Researcher: The target is a Pseudomonas antitoxin Xre/MbcA/ParS-like toxin-binding domain-containing protein: MENSISVEENLEQITRLAGQLFDGDLQAARKWMVSPVLGLGSKSPVDMLGTQVEIEAVFDLIGRLMHGVIT

The starting antibody Fv is: VH: QVQLVQSGAEVKKPGASVKLSCKASGYNFTSGGIHWVRQAPGQSLEWLGWILINPYYIQYSQKFQDRVTITRDTSARTSYMELSSLRSGDTAVYFCARASPKSSKNKKSYWGKGTLVTVSS VL: DIQMTQSPDSLAVSLGERATINCKSSQSLLWDDNGKDLLAWYQQKPGQPPKVLIYWASTRASGVPDRFSASGSGTDFTLTISSLQAADVAVYYCHQYFSPPDTFGQGTKVEIK

Structure prediction before any mutation:
């Protein structure tokens, strides 16, 4: 019961996904990572890395922004 | 042509399980995901869950999470939905639908035709 | 769960006249101040799967006629058919994809008066 992904690893993974959300604009993605986001209860993505529940919420939001429309 | 081809109608007894399939073609299966949604006769749509292929991510409706399993077989370009402990209230048409990626410019409607599951004694 | 409430439940409109359908969510669907609301509209005819009309609250899907438009933000959303045609007789659903579980309105049946 044990091996957890480090905060640094989660930050890298989420930042890479945010880059995809912003079509490769890494400057915009990094700005988003530190900005309050309404979909995260006005917390920034970097402030959501403390628990697995928070990390999953960030992944879920990015997924829904990128793929959530049922077409 | 983008298509989602669903498996055929099923008749089940209460307590049984059903596993439905949804085969995708005509697009890069890994560039999005699949939603599973059902519709009981005369009722609105009810979301069961979705699966995102890359990155791999699954989410279930909390109402169904103890009875539903969504999987995929990437090589077969197929998503499966299994619902266990069936009851008469599970009688519905079960749809799969494409979760289009944000980068898709001309989003079109890609739903399977639906699979009728009838649960009766 | 985010509740989605449509009004009216049914609507009869003369050919060529405007049909207006409202949808209210129990929570805001806006993902940021400059973003789009994660709300979609669907048309469903008997024996068919739903067909997406609008996504991101106001963006028309490919192949959807110009007479369909949508507006709103936050919790209040509207679908408009500017000049109803016989082919538009259907049930219409709003759908939030902001937070799991995805939820749909109860549907609005549109008929010719």
């Amino acid at each position: 019961m044990e091996n957890s992904i480090s905060v640094e690893e989660n930050l890298e993974q989420i930042t890479r996904l945010a880059g995809q959300l912003f079509d490769g604009d890494l400057q915009a993605a990094r700005k988003w990572m530190v900005s309050p986001v309404l979909g995260l209860g006005s917390k920034s993505p970097v402030d959501m890395l403390g628990t697995q529940v928070e990390i999953e919420a960030v992944f879920d939001l990015i997924g829904r922004l990128m793929h959530g429309v049922i077409t | 042509q983008v298509q989602l081809v669903q498996s055929g109608a099923e008749v089940k007894k209460p307590g049984a399980s059903v596993k439905l399939s949804c085969k995708a073609s005509g697009y890069n299966f890994t560039s999005g995901g699949i939603h599973w949604v059902r519709q009981a006769p005369g009722q609105s749509l009810e979301w069961l869950g979705w699966i995102l292929i890359n990155p791999y991510y699954i989410q279930y409706s909390q109402k169904f999470q103890d009875r539903v399993t969504i999987t995929r077989d990437t090589s077969a370009r197929t998503s499966y939905m299994e619902l266990s402990s069936l009851r008469s209230g599970d009688t519905a048409v079960y749809f799969c639908a494409r979760a289009s990626p944000k980068s898709s410019k001309n989003k079109k409607s890609y739903w399977g035709k639906g699979t009728l599951v009838t649960v009766s004694s | 769960d985010i509740q989605m409430t449509q009004s009216p439940d049914s609507l009869a409109v003369s050919l060529g006249e405007r049909a207006t359908i409202n949808c209210k969510s129990s929570q805001s669907l806006l993902w940021d101040d400059n973003g789009k609301d994660l709300l979609a509209w669907y048309q469903q005819k008997p024996g068919q799967p739903p067909k997406v009309l609008i996504y991101w609250a106001s963006t028309r899907a490919s192949g959807v006629p110009d007479r369909f438009s949508a507006s709103g933000s936050g919790t209040d959303f509207t679908l408009t058919i500017s000049s109803l045609q016989a082919a538009d007789v259907a049930v219409y659903y709003c759908h939030q994809y902001f937070s799991p579980p995805d939820t749909f309105g109860q549907g609005t049946k549109v008929e010719i008066k």

Where do they meet?

Modeller: The site spans helical residues, including Q20 to F22, W32 and R64 to H67, and loops, including L38, G39 and the tail ending at T71. Every structure and outcome here is computed, not measured, and may be mistaken. Numbering is sequential along each chain. HC and LC mark the binder's heavy and light chains; unmarked residues are the target's.

Researcher: The opening round makes HC W50H, HC K102W and LC D32I. HC W50 rests on G63, R64 and H67; HC K102 contacts L21 and M66 and salt-bridges D23; LC D32 grazes L38. Do the changes damage binding?

Modeller: They do; predicted binding suffers. No reliable pose emerges, so losing the salt bridge is only one possible cause.

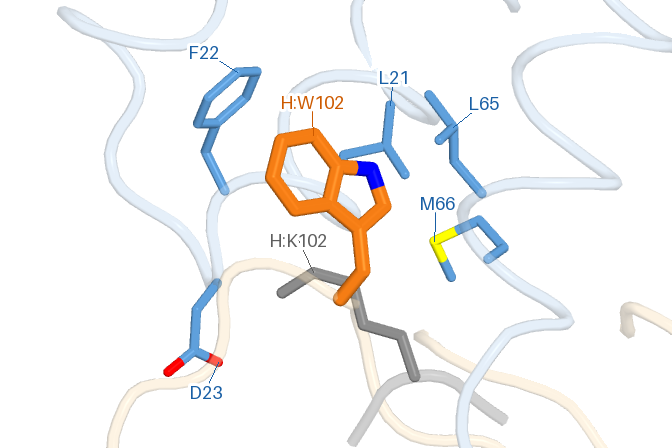
HC K102W near L21, D23 and M66, with the old side chain gray, the new orange and target residues blue. Each close-up shows one of several predicted models, with close polar atoms joined by dashes; the description keeps to bonds found in a majority of the models.

Researcher: Summarise the effect of HC S31Y, HC Y57G and LC F98P. The originals respectively brush H67, hydrogen-bond to D60 and lie against G39.

Modeller: Reduced predicted binding, with an uncertain pose. Removing two contacting rings may contribute. The start remains the working design.

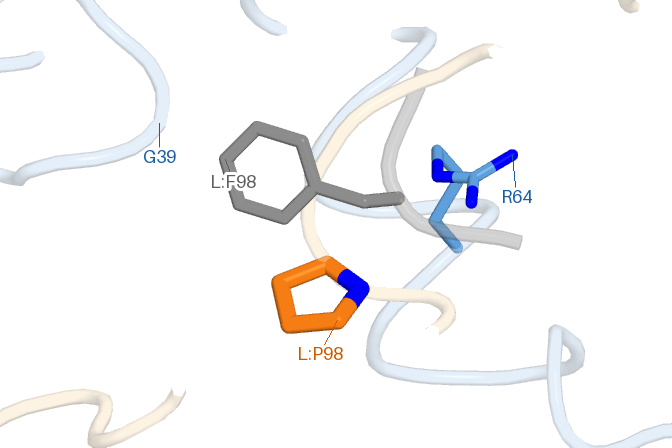
LC F98P beside G39 and R64.

Researcher: Would HC G32P, HC P101G, LC F98M and LC D102N hold more firmly? Both HC positions skim H67, LC F98 meets G39, and LC D102 salt-bridges R64.

Modeller: No, less firmly in the prediction. Asparagine lacks the charge that pairs with R64, but without a dependable structure the cause stays open.

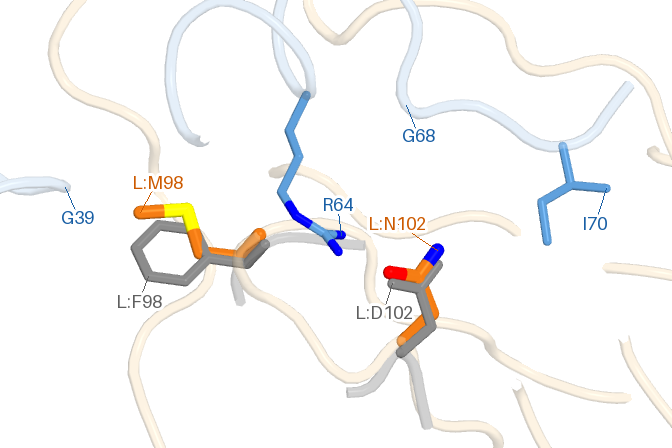
LC D102N and LC F98M laid onto the earlier pose, near G39, R64, G68 and I70.

Researcher: Rate HC K102Y with HC S103F: helps, hurts or neutral? The lysine engages L21, D23 and M66; the serine has no steady partner.

Modeller: Helps, as predicted binding goes, and this becomes the working design. The pose shifts: HC F103 nestles among L21, F22, W32 and L65, while HC Y102 meets L65 through packing and a backbone hydrogen bond. Covering that hydrophobic patch plausibly outweighs the lost salt bridge, though neither change is tested alone.

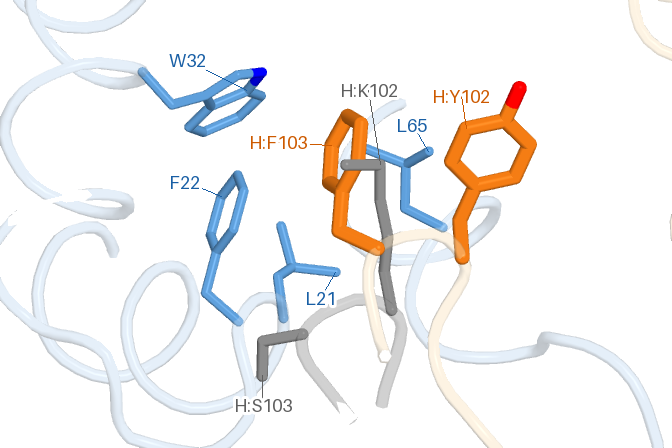
HC K102Y and HC S103F near L21, F22, W32 and L65, with the old binder laid onto the new pose.

Researcher: Do HC L52N and HC I58T damage binding? The leucine now sits against M66; the isoleucine makes no lasting contact.

Modeller: They do; modelled binding weakens. HC N52 only grazes Q20 and M66, HC T58 stays unengaged, and a hydrogen bond to Q20 passes from HC G32 to HC T30. Poorer nonpolar packing against M66 is a likely cost.

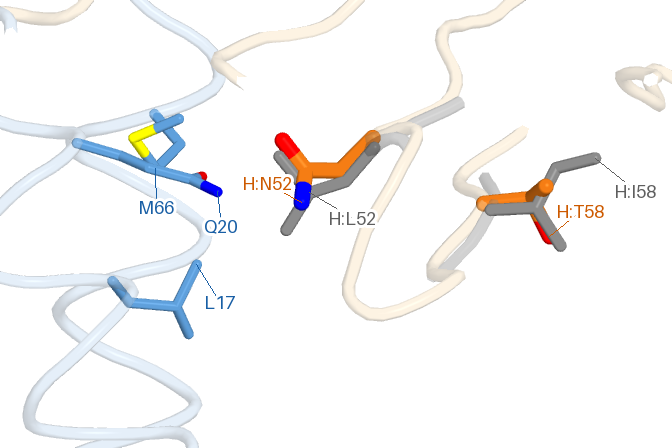
HC L52N and HC I58T with L17, Q20 and M66.

Researcher: Summarise HC L52P, HC S100Q, HC F103Y and LC A40G. HC L52 meets M66, HC S100 bonds to V69's backbone and touches T71, HC F103 covers the hydrophobic patch, and LC A40 brushes V69.

Modeller: Greatly reduced predicted binding, and no trustworthy pose. Tyrosine's hydroxyl may suit the patch poorly, or proline may distort CDR-H2.

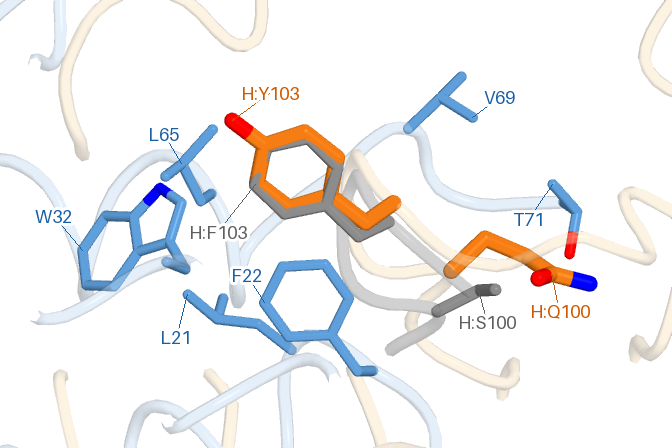
HC F103Y and HC S100Q with L21, F22, W32, L65, V69 and T71.

Researcher: Would HC A97P, HC S100D and HC Y110W tighten the hold? The originals line the tail, respectively grazing I70 and making backbone bonds with V69 and T71.

Modeller: No, the expected hold is far weaker, and the placement is unresolved. Aspartate may bring an unfavorable charge beside nonpolar V69.

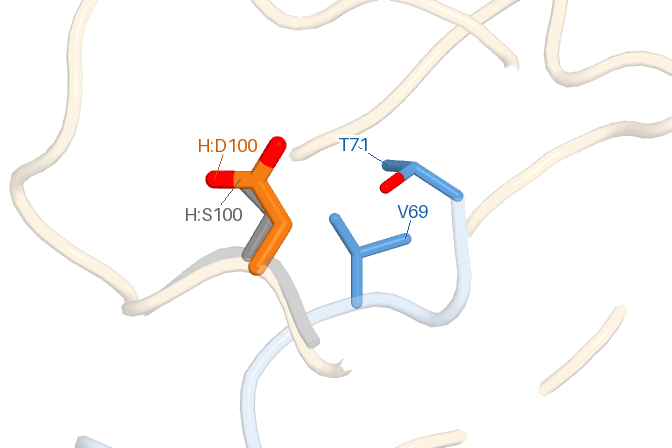
HC S100D beside V69 and T71.

Researcher: Rate LC W31S, LC N34D and LC Y97H. The tryptophan lies against L61, R64 and L65, the asparagine skims L65, and the tyrosine covers G68 and V69.

Modeller: They help predicted binding, and all carry forward. LC H97 keeps that packing and adds a hydrogen bond to G68's backbone. LC S31 loses steady contact, and LC D34 only brushes L38 and L65. Elsewhere, HC R98 gains a salt bridge with D23, and HC Y102's backbone bond moves to L21. The new polar contacts may more than repay the lost tryptophan.

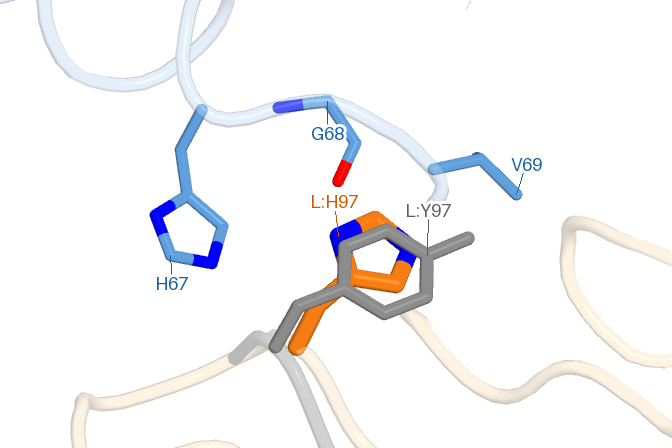
LC Y97H beside H67, G68 and V69.

Researcher: Is binding damaged by HC T30P, HC S100V, LC G35E and LC H95F? HC T30 grazes Q20, HC S100 meets V69 and T71, LC G35 skims L38, and LC H95 touches I70.

Modeller: It isn't; predicted binding improves, giving a new working design. HC V100 keeps serine's contacts and adds packing against V69, and LC E35 settles against L38. HC P30 and LC F95 keep their partners, while HC R98 loses its backbone bond with T71. A more hydrophobic lining around the tail may help, but the credit can't be divided.

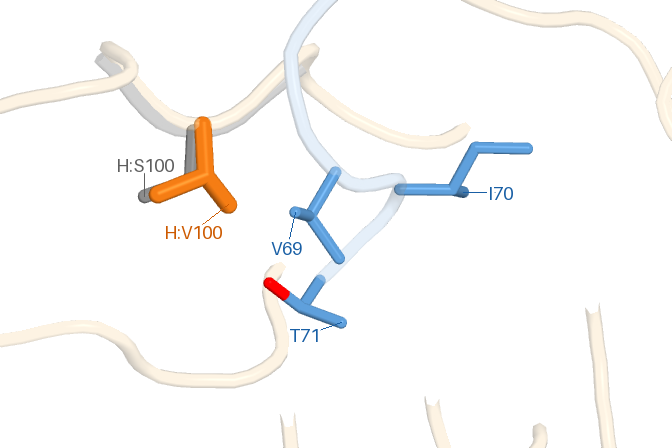
HC S100V beside V69, I70 and T71.

Researcher: Summarise HC Y102F, HC F103L and HC Y110A. The first two bond to L21's backbone and lie on the hydrophobic patch; HC Y110 pairs with T71's backbone.

Modeller: Sharply reduced computed binding, with no settled pose. Leucine may fill the patch less fully, though the lost hydroxyl or the missing HC Y110 ring could also matter.

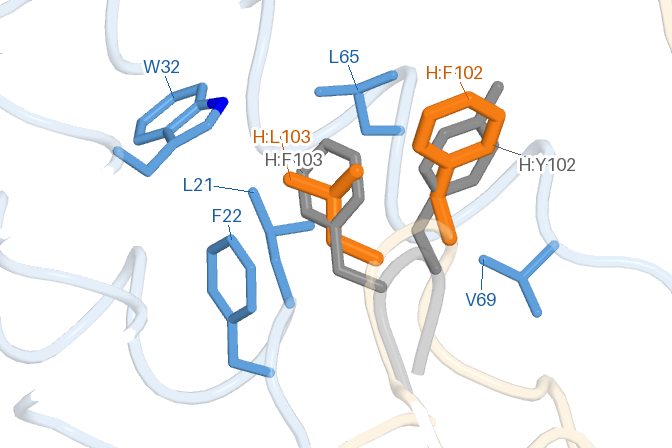
HC F103L and HC Y102F with L21, F22, W32, L65 and V69.

Researcher: Would LC D33N with LC F95W grip more firmly? The aspartate salt-bridges R64, touches L61 and bonds to G39's backbone; the phenylalanine rests on I70.

Modeller: No, far less firmly by prediction. LC N33 contacts L38 and L65 instead, without the salt bridge. LC W95 and HC H35 switch from I70 to T71, and HC Y102 loses its bond to L21. The larger ring may displace the tail, compounding the lost charge.

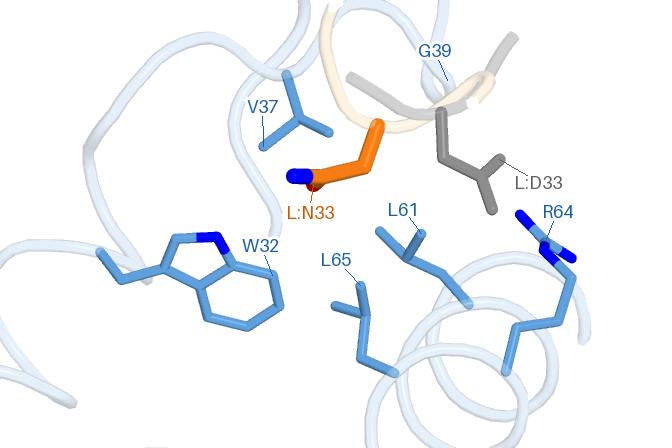
LC D33N near G39, L61, R64 and L65.

Researcher: Rate LC D33M, LC D34Y and LC F95W. LC D33 engages G39, L61 and R64, LC D34 brushes L38, and LC F95 meets I70.

Modeller: They hurt predicted binding badly. The new contacts are uncertain, but charge loss and crowding at I70 are again plausible.

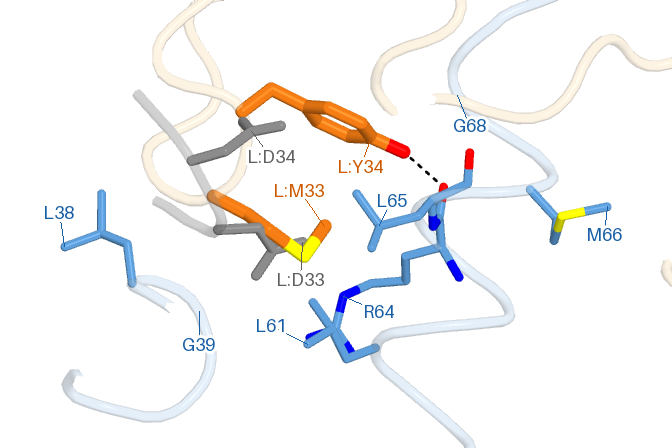
LC D33M and LC D34Y near L38, G39, L61, R64 and L65.

Researcher: Do HC A99G, HC F103L, HC K108R and LC F95H damage binding? HC A99 skims M66, H67 and V69, and HC K108 grazes T71; the phenylalanines cover the patch and I70 respectively.

Modeller: They do; modelled binding suffers greatly, with no clear pose. Earlier designs tolerate LC H95, so suspicion leans toward HC F103L or a loop loosened by glycine.

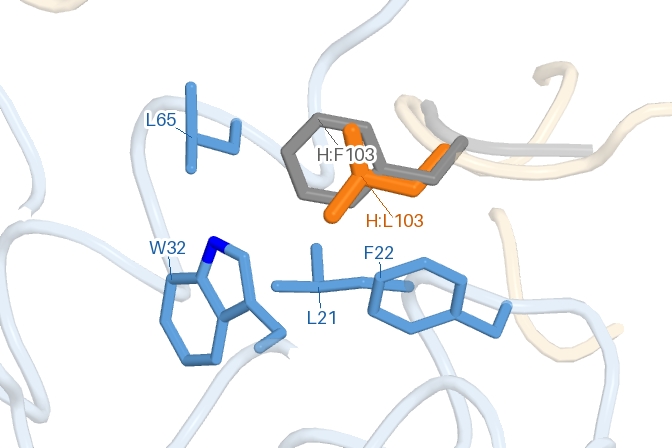
HC F103L among L21, F22, W32 and L65.

Researcher: Summarise HC L52Y, HC A99F, HC S104N and HC Y110P. HC L52 rests on M66, HC A99 lightly touches that region, HC S104 brushes L21 and D23, and HC Y110 bonds to T71's backbone.

Modeller: Much weaker predicted binding, without a reliable placement. The added rings may crowd M66, and proline cannot donate a backbone hydrogen bond.

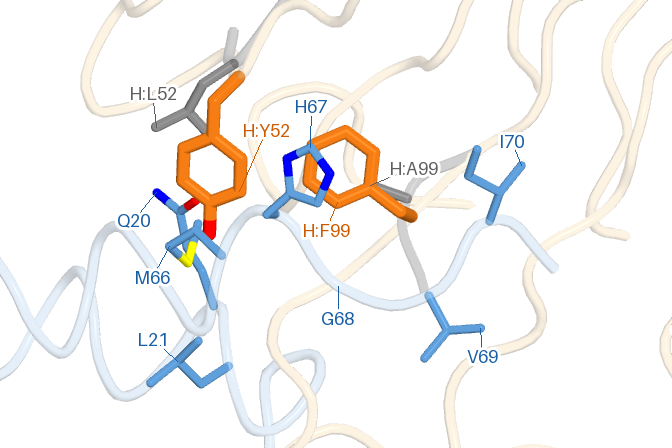
HC A99F and HC L52Y laid onto the earlier pose, near Q20, M66, H67 and V69.

Researcher: Would HC L52R, LC D33S, LC D34T and LC D102R hold more firmly? The originals respectively touch M66, pair with R64, graze L38 and hydrogen-bond to H67.

Modeller: No, the predicted hold is far looser. The geometry is unresolved, but removing three acids and adding two arginines probably suits the surface around R64 poorly.

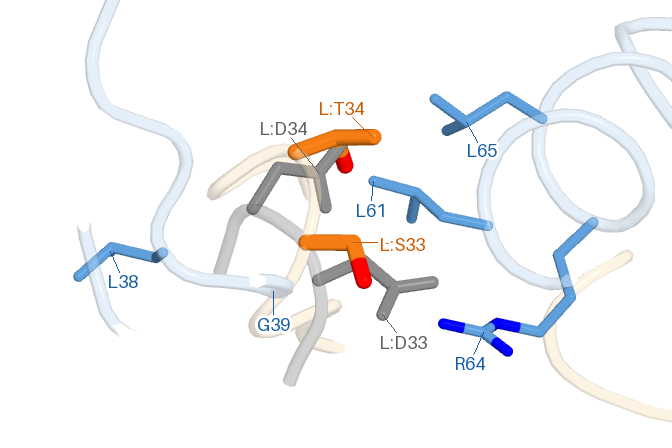
LC D33S and LC D34T near L38, G39, L61, R64 and L65.

Researcher: Which design comes out best?

Modeller: The working design from round nine, with a confident modelled interface and far better predicted binding than the start. It carries HC T30P, HC S100V, HC K102Y, HC S103F, LC W31S, LC N34D, LC G35E, LC H95F and LC Y97H: VH: QVQLVQSGAEVKKPGASVKLSCKASGYNFPSGGIHWVRQAPGQSLEWLGWILINPYYIQYSQKFQDRVTITRDTSARTSYMELSSLRSGDTAVYFCARAVPYFSKNKKSYWGKGTLVTVSS VL: DIQMTQSPDSLAVSLGERATINCKSSQSLLSDDDEKDLLAWYQQKPGQPPKVLIYWASTRASGVPDRFSASGSGTDFTLTISSLQAADVAVYYCFQHFSPPDTFGQGTKVEIK

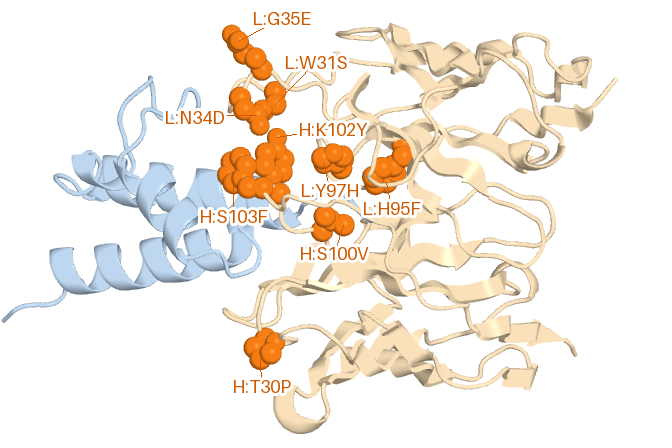
The final complex, target pale blue and binder pale orange, with side chains that differ from the start as orange spheres.

Researcher: What does this target want from a binder?

Modeller: The predictions favor phenylalanine at HC 103 against L21, F22, W32 and L65, with HC Y102 alongside. Around the tail, they favor nonpolar packing from HC V100 and LC F95, plus hydrogen bonds to its backbone from LC H97, LC Y42 and HC Y110. HC W50 and HC L52 cover M66, and LC D102 hydrogen-bonds to H67. Complementary charges pair LC D33 with R64, HC R98 with D23 and HC K105 with D25.

They disfavor variants with leucine or tyrosine at HC 103, glutamine or aspartate at HC 100, tryptophan at LC 95, a neutral LC 33, or replacements for HC L52 or HC Y110. Every round combines changes, so each single-position preference remains an inference.